# Fitting a nanobody to an HTH HARE-type domain

This site on the HTH HARE-type domain-containing protein from Mycoplasmopsis poses a mixed chemical problem. Its helices set aromatic rings among charged side chains, while nearby strands and a loop offer histidine and asparagines. A binder must cover the greasy surfaces without stranding polar groups away from water. All structures and binding outcomes here are computed predictions, not experimental results.

Target sequence: MKESGGCMKTMLSIALEYISEKSKDGKNIKFNDIFKEIKANLNDKWVAEAENKNLDFKDLETNKKGELYRLLTVDSRFVHKGNNEWTIRNGFEINK

Starting nanobody: EVQLVESGGGLVQAGGSLRLSCVASGIIIINHVLAWYRQPPGNERDWVATIFGDNIRYADSVKGRFTVSRDNAKNTLYLQMNSLEPEDTATYYCWDVLYDIWGQGTLVTVSS

In silico complex, binder last:
């Protein structure tokens, strides 16, 4: 893993990168596709978290989906296009 | 298996009230993002309200007239609809936003 520029992957950073890449051709991105990408990156951490907290993994996964939904709704870089489909605000990549 | 079942629809006079129910099974609703949508005849589904934890958001067209609540013991989401007008006529759907699961809908008809 590259370790430059605050390199720890977070749900927010994965979502920003994924949606930015996948929306380049004007497509809106389904919530569950975003979540699948995040899960692919963080699942080992979530398994460990569930074990440490004595949580059922499905309950923890639901909480992580809720976390993603909250992040998408409060962060102004994400734009909701209806039916839980998302894109990036037009100027985001220009203003990095 | 996750199921959402709406009920409580019917015919009501303008100015009247109805309470819709959405009974969930296979999930614990307090942990989910749930929404009410409605589909007027011949139109697309329109967002009505969303509940997530203690946060409830409403479409401008229903603010002050509609109230969302839930009964966690019954695993049921409610939509209290007051001051109904003919333009509220629609099939009303419950939606689990996180898992993209819809109920079958319940028809509300508001007559003048």
């Amino acid at each position: 893993m590259k370790e430059s520029g605050g390199c720890m992957k977070t749900m927010l950073s994965i979502a920003l990168e994924y949606i930015s890449e996948k929306s380049k051709d004007g497509k809106n991105i389904k919530f569950n596709d975003i979540f699948k990408e995040i899960k692919a990156n963080l699942n080992d951490k979530w398994v460990a978290e569930a074990e440490n907290k004595n949580l059922d993994f499905k309950d923890l996964e639901t909480n992580k989906k809720g976390e993603l939904y909250r992040l998408l709704t409060v962060d102004s870089r994400f734009v909701h296009k209806g039916n839980n489909e998302w894109t990036i605000r037009n100027g985001f990549e220009i203003n990095k | 298996e996750v199921q959402l079942v709406e009920s409580g629809g019917g015919l009501v006079q303008a100015g009247g009230s109805l309470r819709l129910s959405c009974v969930a099974s296979g999930i614990i609703i307090i942990n989910h993002v749930l929404a009410w949508y409605r589909q007027p005849p011949g139109n697309e589904r329109d967002w009505v309200a969303t509940i997530f934890g203690d946060n409830i958001r409403y479409a401008d067209s229903v603010k002050g007239r509609f109230t969302v609540s839930r009964d966690n013991a019954k695993n049921t989401l409610y939509l209290q609809m007051n001051s109904l007008e003919p333009e509220d006529t629609a099939t009303y759907y419950c939606w689990d936003v996180l898992y993209d699961i819809w109920g079958q809908g319940t028809l509300v008809t508001v007559s003048s």

Numbering runs sequentially along each chain rather than by an antibody scheme. Each mutant is built from and compared with the parent sequence, the best design so far.

## V33E

The CDR1 swap V33E is strongly disfavored by the calculation. Valine rests against target Y69, whereas the glutamate mutant cannot be placed reliably on the target. Burying a charge against that ring is probably costly, and valine stays.

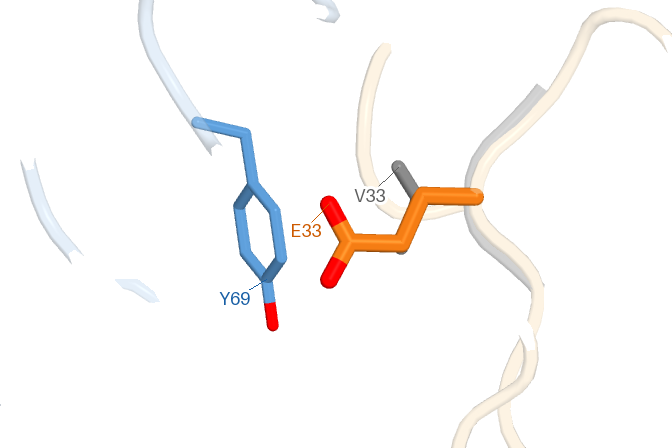
V33E laid onto the parent's pose beside target Y69, with the old side chain gray, the new one orange and the target blue. Here and below, any dashes link polar atoms that lie close in one sampled model; only those that persist from model to model count as bonds in the text.

## G53Y

With G53Y in CDR2, the nanobody is predicted to bind more tightly. Glycine has no steady partner, while tyrosine grazes target N63, and binder N31 gains a hydrogen bond to that same asparagine. The benefit may therefore be partly indirect. G53Y enters the parent sequence.

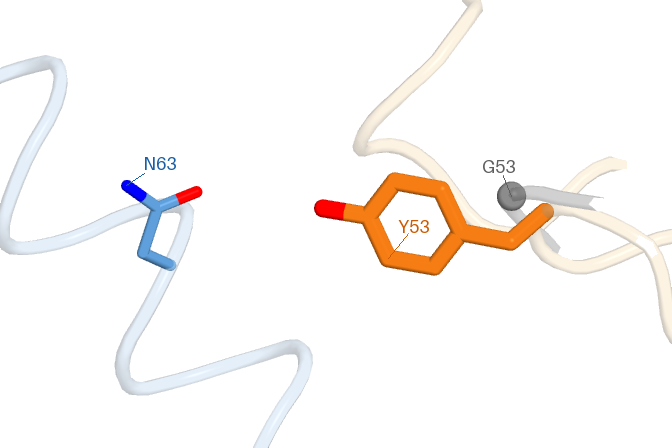
G53Y with target N63.

## V97L

The calculation disfavors V97L in CDR3. Valine contacts target Y69 and N84, and its backbone hydrogen-bonds to N84. The longer leucine also reaches target F31, but the pose shifts and the backbone bond moves to target K65. Framework residues Y37 and W47 gain contacts, while binder N31, H32 and F52 lose theirs with target N63, T62 and G66, respectively. The trade appears unprofitable, and valine remains.

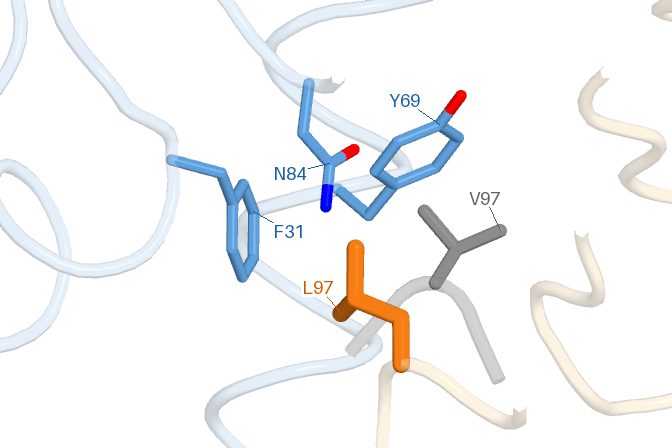
V97L with target F31, Y69 and N84.

## D100E

Weaker binding is predicted for D100E in CDR3. Aspartate only brushes target N32, whereas the longer glutamate hydrogen-bonds to target N84. Despite some gains elsewhere, binder W95 and V97 lose their packing against target N83 and N84, which may outweigh the new bond. The swap is dropped.

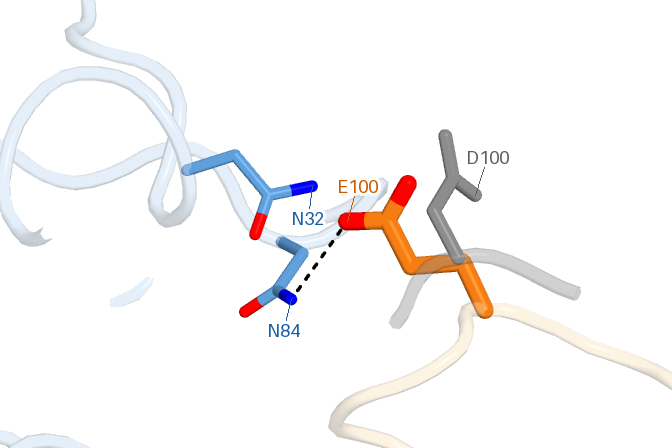
D100E with target N32 and N84.

## I28N and V97L

Together, I28N and V97L are predicted to bind more weakly. CDR1 position 28 has no lasting target contact as either residue. Leucine again reaches target F31 in a shifted pose, giving up the backbone bond to target N84 and the same helix contacts as before. That resemblance points toward V97L as the cause. Neither swap is kept.

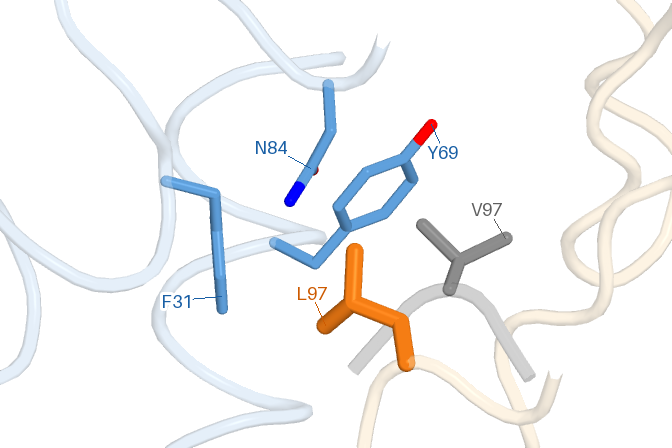
V97L in the double mutant, with target F31, Y69 and N84.

## N55R

N55R in CDR2 is favored by the calculation. Asparagine makes no steady contact, but the longer arginine just reaches target T73 and V74, and framework Y37 gains a hydrogen bond to target N83. Either addition could contribute by broadening the interface. The parent sequence now carries G53Y and N55R.

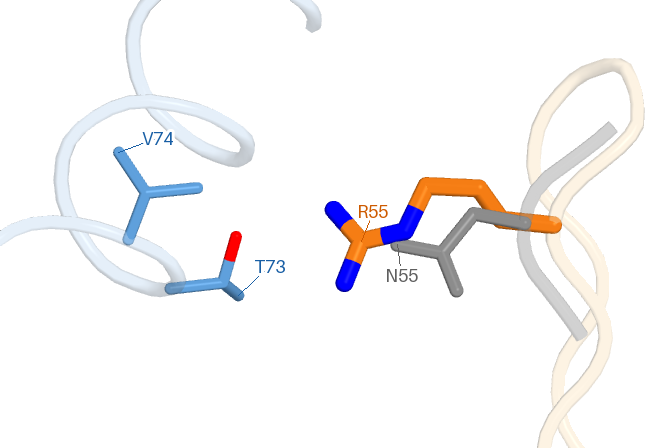
N55R with target T73 and V74.

## G26D and Y99F

The mutant combining G26D and Y99F is predicted to bind much more weakly. CDR1 position 26 skims target K58 before and after. In CDR3, phenylalanine preserves tyrosine's packing against target T62 and K65 but lacks the hydroxyl that hydrogen-bonds to T62. Losing that bond or glycine's flexibility could matter, and the pair cannot separate them. Both are discarded.

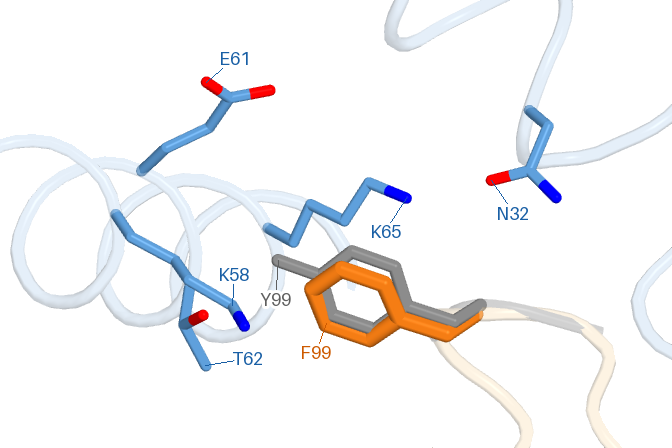
Y99F with target K58, T62, K65 and neighbors.

## Y99D

The calculation strongly disfavors Y99D. Aspartate forms a salt bridge with target K65 but gives up tyrosine's packing and its hydrogen bond to target T62. Binder N31 and F52 also lose helix contacts. An exposed charge pair, competing with water, probably cannot repay those losses, so the parent sequence stands.

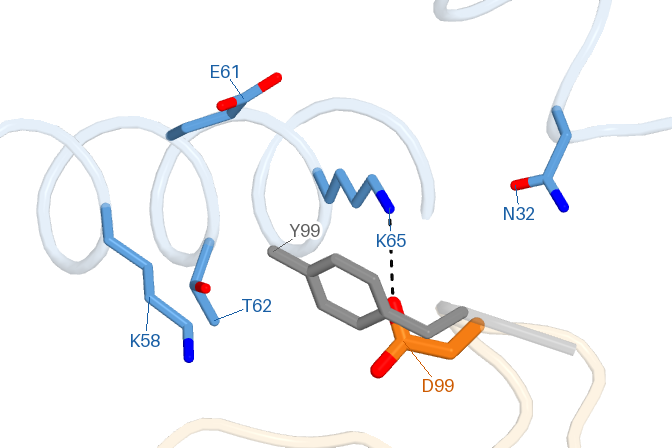
Y99D with target E61, T62, K65 and neighbors.

## V97L with R55 present

On this parent sequence, V97L is again predicted to weaken binding. Leucine gains target F31 and keeps Y69, but loses both its packing and its backbone bond with target N84. The pose shifts, bringing binder W47 and R57 onto the target's strand and loop region at the expense of helix contacts. Valine is retained.

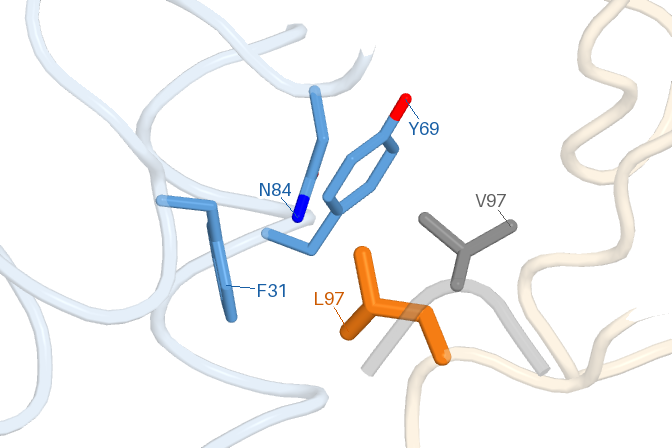
V97L beside target F31, Y69 and N84.

## R57D and Y99K

Tighter binding is predicted for R57D with Y99K. In CDR2, arginine has no steady partner, whereas aspartate lies against target H80 and hydrogen-bonds to it. Lysine at 99 still touches target T62, but loses tyrosine's hydrogen bond and its contact with target K65. The pose shifts, laying framework W47 across target H80, G82 and N83.

The helix contacts lost with V97L disappear here too, so perhaps the bond to H80 makes the trade worthwhile, although neither swap is tested alone. Both enter the parent sequence.

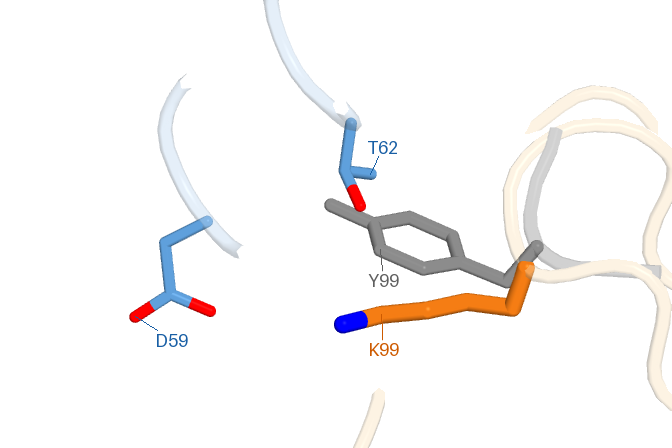
Y99K with target D59 and T62, the old binder laid onto the new pose.

## D57N and W95R

D57N paired with W95R is heavily disfavored by the calculation. Asparagine stays against target H80 without the hydrogen bond. In CDR3, tryptophan's broad ring covers target N84, while arginine only grazes N83. Either loss could explain the result, and neither swap is carried forward.

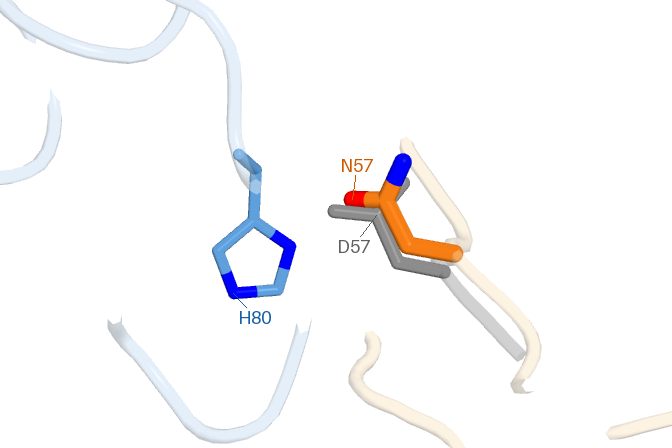
D57N with target H80.

## I28K and I29L

Predicted binding is essentially unchanged by I28K and I29L. Neither CDR1 position holds a target contact before or after, which probably explains why even an added charge is tolerated. The parent sequence keeps its isoleucines.

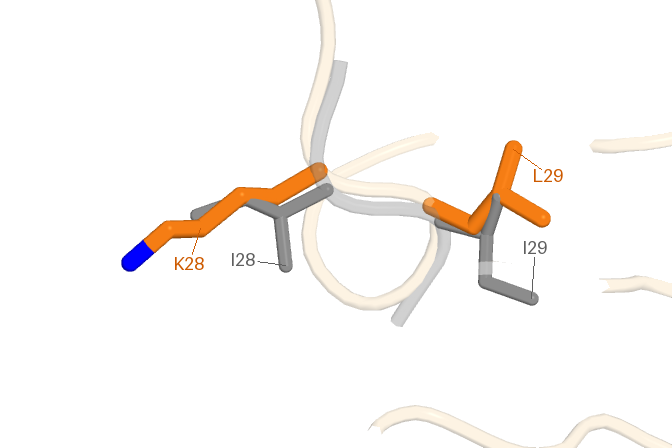
I28K and I29L, with no target residue close enough to draw.

## V97L with D57 and K99 present

This time V97L is about neutral in the calculation. Valine now touches only target F31. Leucine adds target Y69 and N84, and binder Y37 gains a hydrogen bond to N84. The parent has already given up the helix contacts that this swap cost earlier, which may explain why the penalty vanishes. With no clear gain, valine stays.

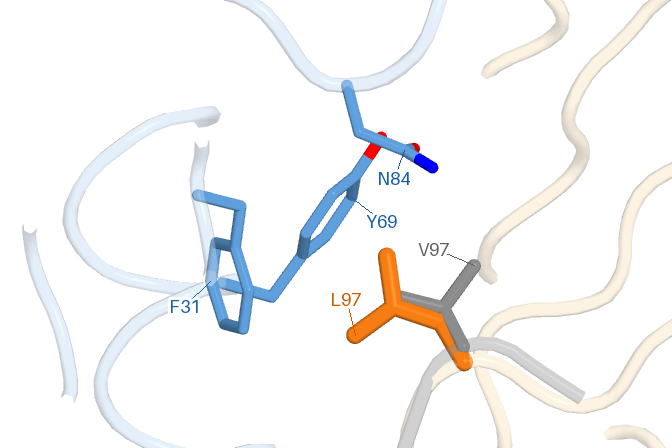
V97L among target F31, Y69 and N84.

## F52Y and D57Y

The mutant carrying F52Y and D57Y is predicted to bind about as well as its parent. Position 52 keeps target Y69 and R70 and adds T73, while position 57 keeps its contact with target H80 but loses the hydrogen bond. A gain may offset a loss, or both may be minor. Neither swap is adopted.

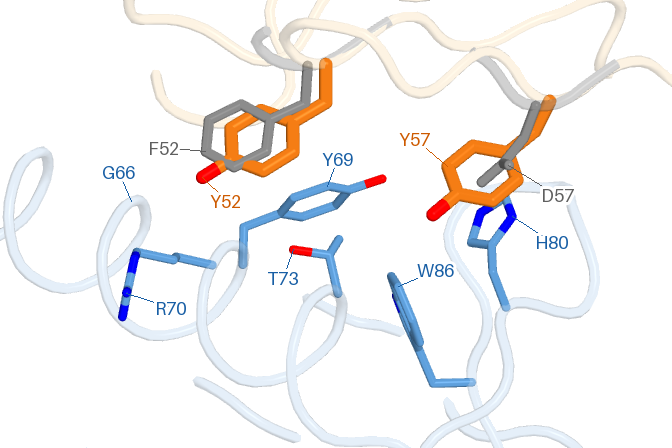
F52Y and D57Y with target Y69, R70, T73, H80 and neighbors.

## V33L

The calculation disfavors V33L. Leucine sits against target Y69 just as valine does, and binder F52, V97 and L98 even gain contacts, so the contacts do not explain the outcome. The space may simply suit a smaller side chain. Valine remains.

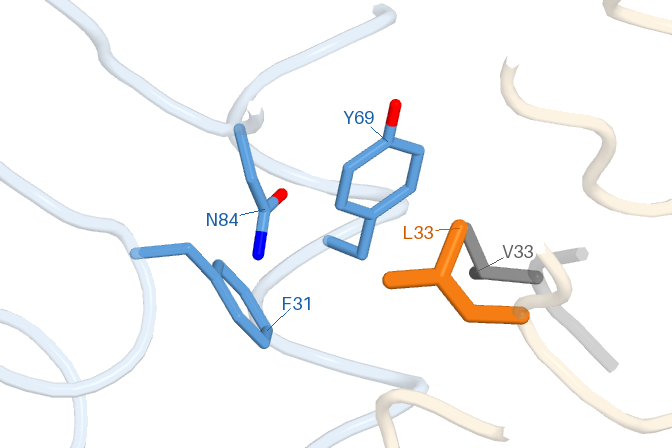
V33L with target F31, Y69 and N84.

## Y53T and L98V

Much weaker binding is predicted for Y53T with L98V. In the parent, binder Y53 brushes target R70, and L98 lies over target K65 and G66. The mutant has no dependable modelled placement. Valine may be too short to fill the space over that glycine, but Y53T could also contribute. Both swaps are rejected.

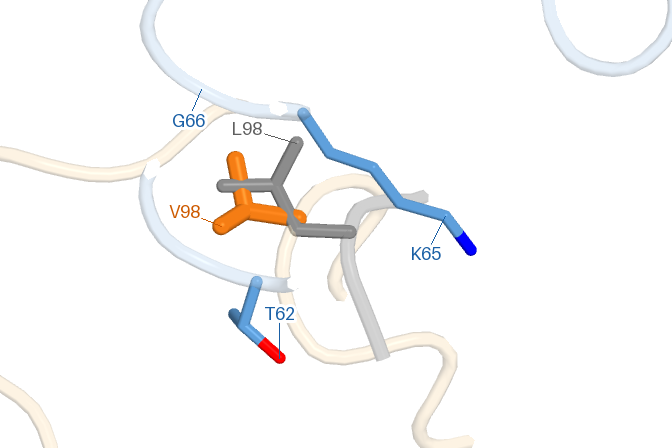
L98V with target T62, K65 and G66.

## The resulting design

The best design carries G53Y, N55R, R57D and Y99K. It is predicted to bind far more tightly than the starting nanobody, and its interface is modelled with confidence.

Final sequence: EVQLVESGGGLVQAGGSLRLSCVASGIIIINHVLAWYRQPPGNERDWVATIFYDRIDYADSVKGRFTVSRDNAKNTLYLQMNSLEPEDTATYYCWDVLKDIWGQGTLVTVSS

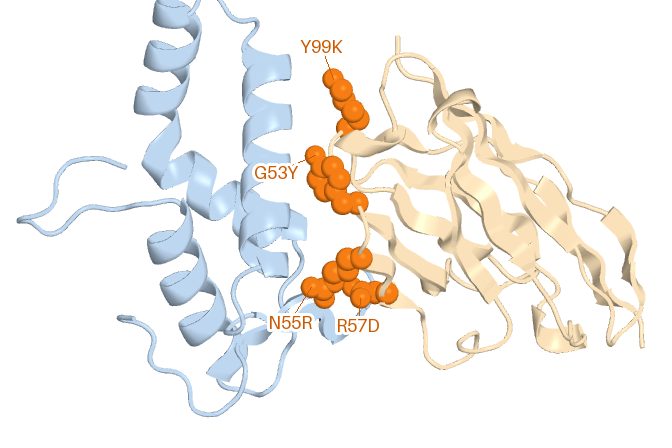
The final complex, with the target pale blue, the binder pale orange and the side chains that differ from the start as orange spheres.

## What this target wants from a binder

The predictions favor a closely fitted hydrophobic center: binder V33 on target Y69, aromatic F52 on Y69 and R70, V97 on F31, and L98 over K65 and G66. Along the target's strand and loop, they favor broad rings, with binder W47 spanning H80, G82 and N83, W95 covering N84, and Y37 hydrogen-bonding to N83.

Around that center, the calculation prefers tyrosine to glycine at binder position 53, and a long arginine at 55, which ends up hydrogen-bonded to the backbone of target T73. Binder D57 and K99 are favored as a pair, meeting target H80 and T62, though tyrosine at 57 is tolerated alongside F52Y.

The predictions argue against glutamate or leucine at binder position 33, aspartate at 99 and glutamate at 100. Leucine at 97 is neutral at best. Shortening L98 or replacing W95 looks risky, although that evidence comes only from paired swaps. Extra contacts alone do not ensure tighter predicted binding, so each swap needs to be judged in the pose it produces.